# Nanobody mutations against a Streptomyces DUF1508 protein

The target was a DUF1508 domain-containing protein from Streptomyces.

Target sequence: MTVTKDVDGADGGERPDTSGARCRIDVDADGAYSWRVVAQNGRVVAVSARPYGEYGHCRSAFETLCRDHAELAGAVQHTAGGNGWMWLLRDAAGGVVAVSARPYERHSTCRAAWQRFRALLTDMVEVTGSCP

Starting nanobody, numbered sequentially: QVQLQESGGGLVQAGGSLRLSCAASGSDIILYIMGWYRQAPGKQRELVAHSDLGGGTKYADSVKGRFTISRDNAKNTVYLQMNSLKPEDTAVYYCNAKDYSSGRGIRDYWGQGTQVTVSS

All structures and outcomes below were computed, and none was tested by experiment.

## Y100R

Predicted affinity increased over the starting nanobody with Y100R. In CDR3, tyrosine had packed against target S34 and V47. Arginine kept that packing and added hydrogen bonds to S34 and S48, including the S48 backbone, along with a backbone hydrogen bond to target R36. Its long stem and polar tip appeared to suit a strand surface that mixed valine with serines. This design became the reference.

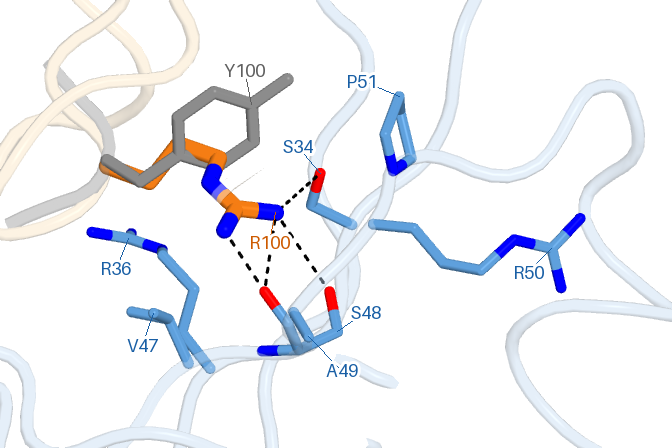
Y100R near target S34, R36, V47 and S48, with the old side chain gray, the new one orange and target residues blue. Each close-up shows one of several predicted models, with close polar atoms joined by dashes; the text counts only contacts that most of the models share.

## I106K

I106K, also in CDR3, was predicted to impair binding severely. Isoleucine had rested against target D26 and D28. Lysine might seem a natural partner for these aspartates, but it found no lasting contact. Binder Y37 and K98 lost packing on target D30 and D28, respectively, and R100 lost its backbone bond to R36, although binder D28 gained a hydrogen bond to the target G81 backbone. Packing here probably steadied neighboring contacts, and isoleucine was retained.

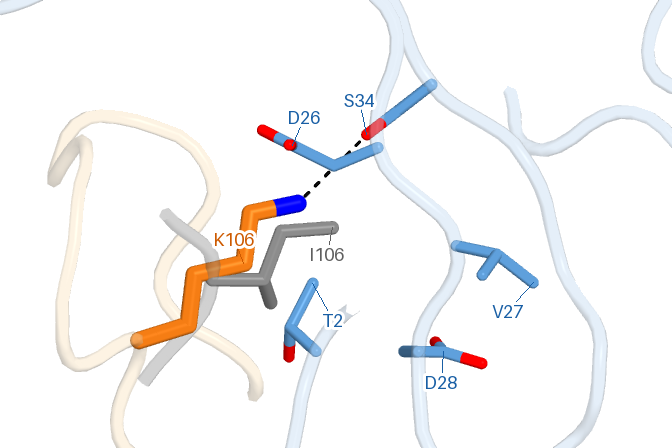
I106K with target D26, V27, D28 and S34.

## G103K

G103K left predicted affinity essentially unchanged. This CDR3 glycine had only grazed target R24, R36, G42 and V44. Lysine packed against G42, a peripheral contact that apparently added little, and the reference stood.

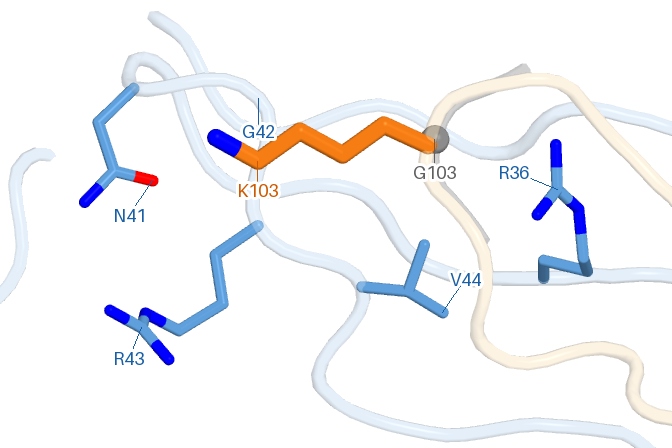
G103K beside target R36, G42 and V44.

## I33M+R100Y

By the model, I33M+R100Y was about as likely to bind as the reference. In CDR1, methionine lay against target P51 as isoleucine had. Tyrosine kept the S34 and V47 packing and the backbone bond to R36, but lacked arginine's bonds to S34 and S48. Methionine may have offset that loss, though the contacts did not show how. Neither mutation was kept.

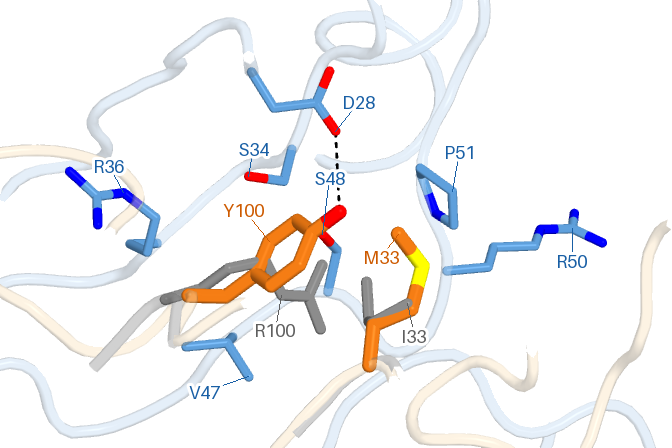
I33M+R100Y with target S34, V47, S48 and P51.

## D52L+R100Y

D52L+R100Y was predicted to destabilize the complex greatly. In CDR2, aspartate had packed against target A49 and R50, whereas leucine reached only R50, and binder I33 lost contact with P51. Tyrosine hydrogen-bonded to target S34 but not S48. The drop exceeded what separated tyrosine from arginine alone, suggesting that leucine contributed, perhaps by putting a nonpolar group beside the positively charged R50. The pair was discarded.

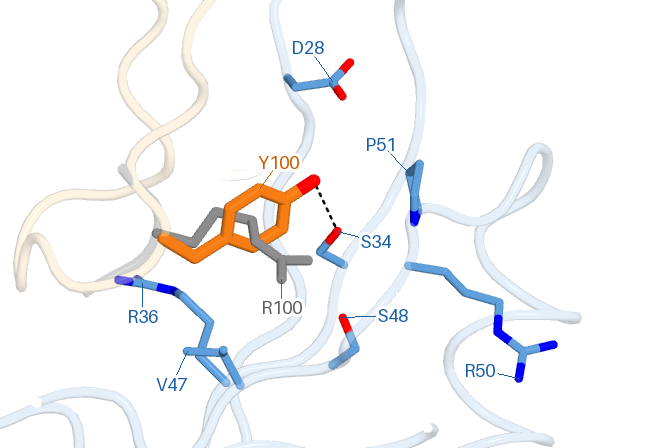
R100Y, from D52L+R100Y, near target S34, R36, V47 and S48.

## L53I+R100W

The model made L53I+R100W far less likely to bind, and it was dropped. In the reference, CDR2 residue L53 packed against target A49 and V99 and shared a backbone-to-backbone hydrogen bond with A49. The mutant could not be placed reliably, so the effects of altered branching at 53 and a bulky indole at 100 could not be separated.

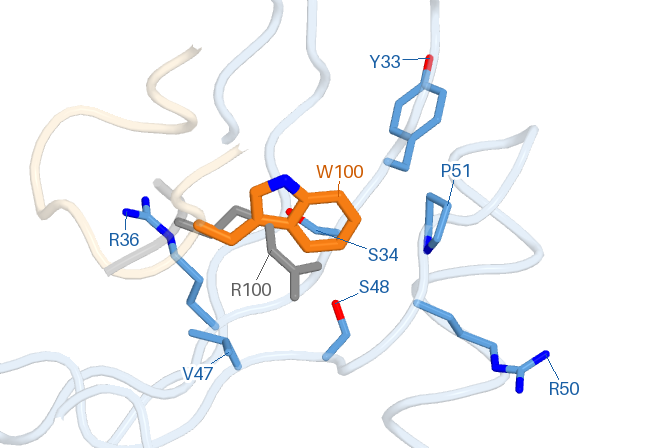
R100W, from L53I+R100W, with target S34, V47 and S48.

## D52G+R100Y

Predicted affinity fell steeply with D52G+R100Y. Glycine removed the side chain that had met target A49 and R50 and may have loosened CDR2, while tyrosine replaced arginine's polar tip. With no trustworthy model of the complex, these explanations remained conjecture, and the reference was unchanged.

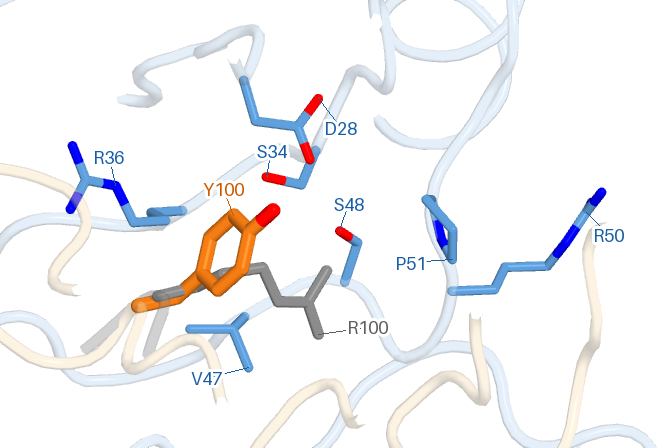
R100Y, from D52G+R100Y, beside target S34, R36 and V47.

## G54P+S101G

G54P+S101G was predicted to diminish binding drastically. Both original residues had made only glancing contact, CDR2 G54 with target A49 and V96, and CDR3 S101 with target R36, V44 and A101. Proline restricts a backbone and glycine frees it, so either could have reshaped its loop. The mutant's placement was too uncertain to tell, and neither was adopted.

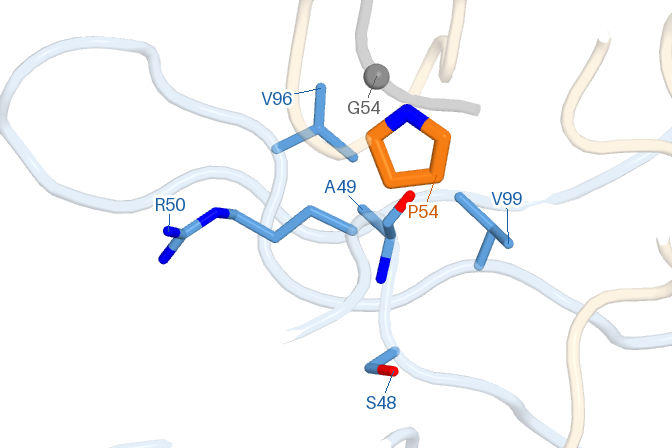
G54P near target A49, V96 and V99, with the variant laid onto the earlier design's pose.

## L53I

On its own, L53I decreased predicted affinity. Isoleucine still packed against target V99 but lost both the packing and the backbone hydrogen bond with A49. Although equally hydrophobic, it branches closer to the main chain, which may have hindered the close approach of the backbones. Leucine stayed.

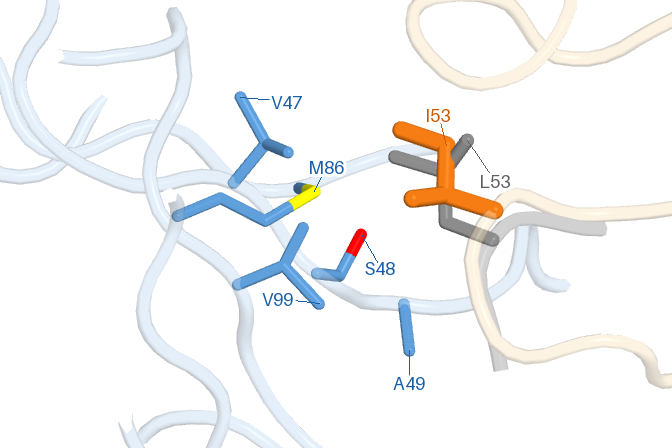
L53I with target A49, M86 and V99.

## K98H+S101V

K98H+S101V was predicted to destabilize the complex markedly. In the reference, CDR3 residue K98 packed against target D28 and formed salt bridges with D28 and D30. Histidine, shorter and mostly neutral, would be a poor substitute, while valine added branching where serine had scarcely met the target. No dependable arrangement emerged, so neither mutation could be singled out, and both were rejected.

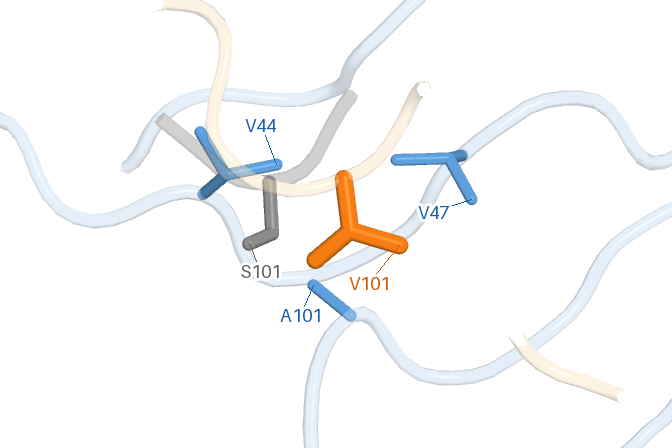
S101V, from K98H+S101V, near target V44, V47 and A101.

## G54W

With G54W, predicted affinity decreased sharply. Tryptophan packed against target Q77, V96 and V99, where glycine had made little contact. However, binder D52 lost its packing on A49 and R50, and L53 lost its backbone bond to A49. The large ring seemed to gain its contacts by displacing the rest of CDR2, and glycine remained.

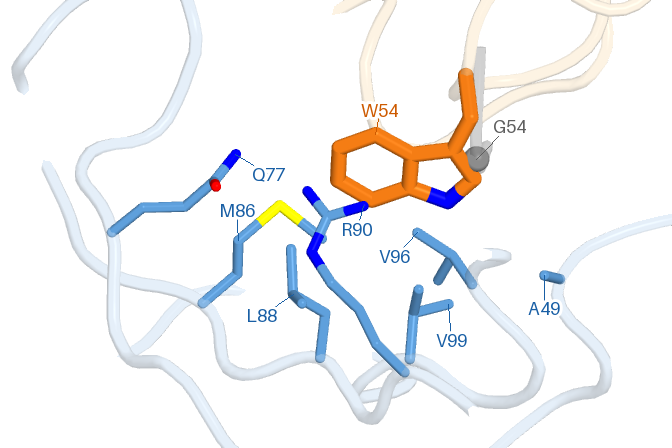
G54W among target A49, Q77, V96 and V99.

## D52H

D52H was predicted to impair binding. Histidine hydrogen-bonded to the target A49 backbone and packed against R50 and P51, but no longer packed against A49. Neighboring L53 lost both its packing and its backbone bond with A49. As with L53I and G54W, disturbing that backbone pairing probably cost more than the mutation offered, so aspartate was kept.

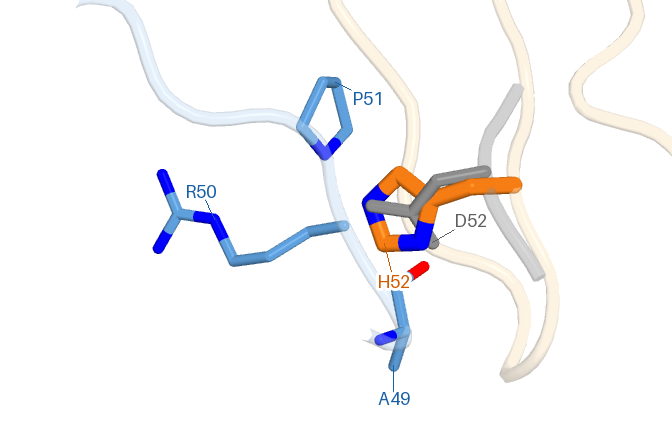
D52H beside target A49, R50 and P51.

## I30V+S102G

I30V+S102G was predicted to improve binding and became the reference. In CDR1, valine packed against target T79 and M86 just as isoleucine had. In CDR3, glycine preserved serine's backbone hydrogen bond to target R36, which needed no side chain. The unchanged contacts did not explain the gain, and neither mutation was tried alone.

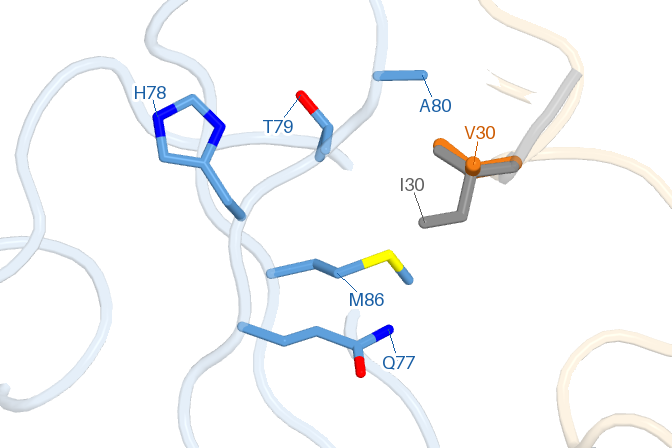
I30V, from I30V+S102G, with target T79, A80 and M86.

## D28I

Adding D28I to the new reference was predicted to boost binding. The CDR1 aspartate had lain against target A80, whereas isoleucine packed against T79 and P103. Binder L31 gained contact with M86, while binder N73 lost contact with A80. A hydrophobic side chain plausibly suited the threonine methyl group and proline ring better than a charged one. The mutation was carried forward.

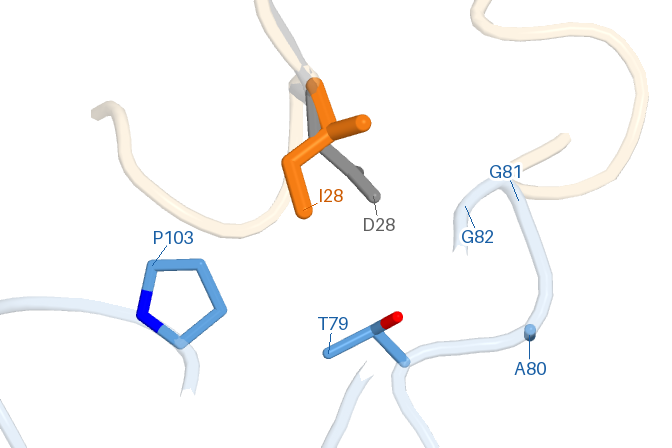
D28I near target T79, A80 and P103.

## G103D

G103D had no appreciable effect on predicted affinity. Glycine had brushed target R24, R36 and V44, and aspartate only skimmed R24 and G42, forming no salt bridge. Since lysine had also been neutral in effect, this position seemed indifferent to charge. Glycine was retained.

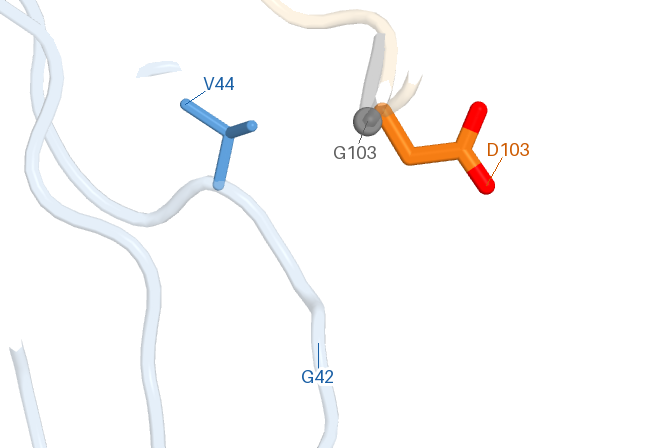
G103D with target G42 and V44.

## The resulting nanobody

The best design carried D28I+I30V+Y100R+S102G. By the model, it was far more likely to bind than the starting nanobody, and its interface was predicted with confidence.

Final sequence: QVQLQESGGGLVQAGGSLRLSCAASGSIIVLYIMGWYRQAPGKQRELVAHSDLGGGTKYADSVKGRFTISRDNAKNTVYLQMNSLKPEDTAVYYCNAKDRSGGRGIRDYWGQGTQVTVSS

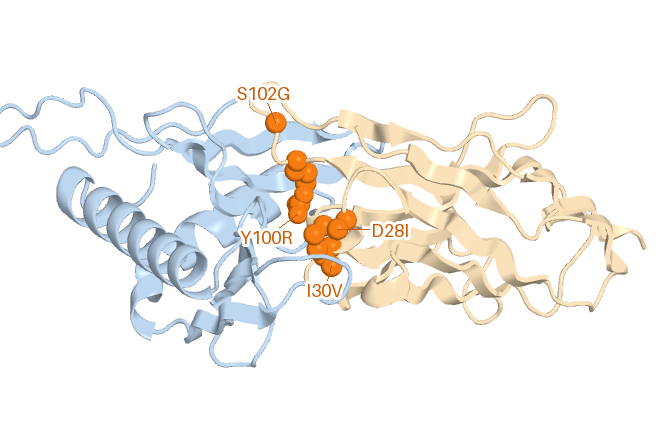
The whole final complex, with the target pale blue, the binder pale orange and side chains that differ from the start as orange spheres.

## What the target wanted from a binder

In CDR1, the predictions favored hydrophobic side chains, with I28, V30 and L31 covering target T79, M86 and P103, and I33 against P51. In CDR2, they favored D52 beside target A49 and R50, L53 against A49 and V99, and glycine at 54, an arrangement that preserved the backbone hydrogen bond to A49.

In CDR3, the model preferred arginine at 100, which combined packing on target V47 with hydrogen bonds to S34 and S48, although tyrosine was tolerated alongside M33. The target's acidic patch was met by binder K98 and framework Y37 at D30, and by nonpolar I106 at D26 and D28. Glycine at 102 sufficed for the backbone bond to target R36, and position 103 accepted either charge.

The predictions argued against lysine at 106, isoleucine at 53, tryptophan at 54 and histidine at 52. Other replacements of D52, like those of K98 and S101, fared poorly but were tried only in pairs. Across these designs, a new contact was not worth the loss of established packing or backbone pairing.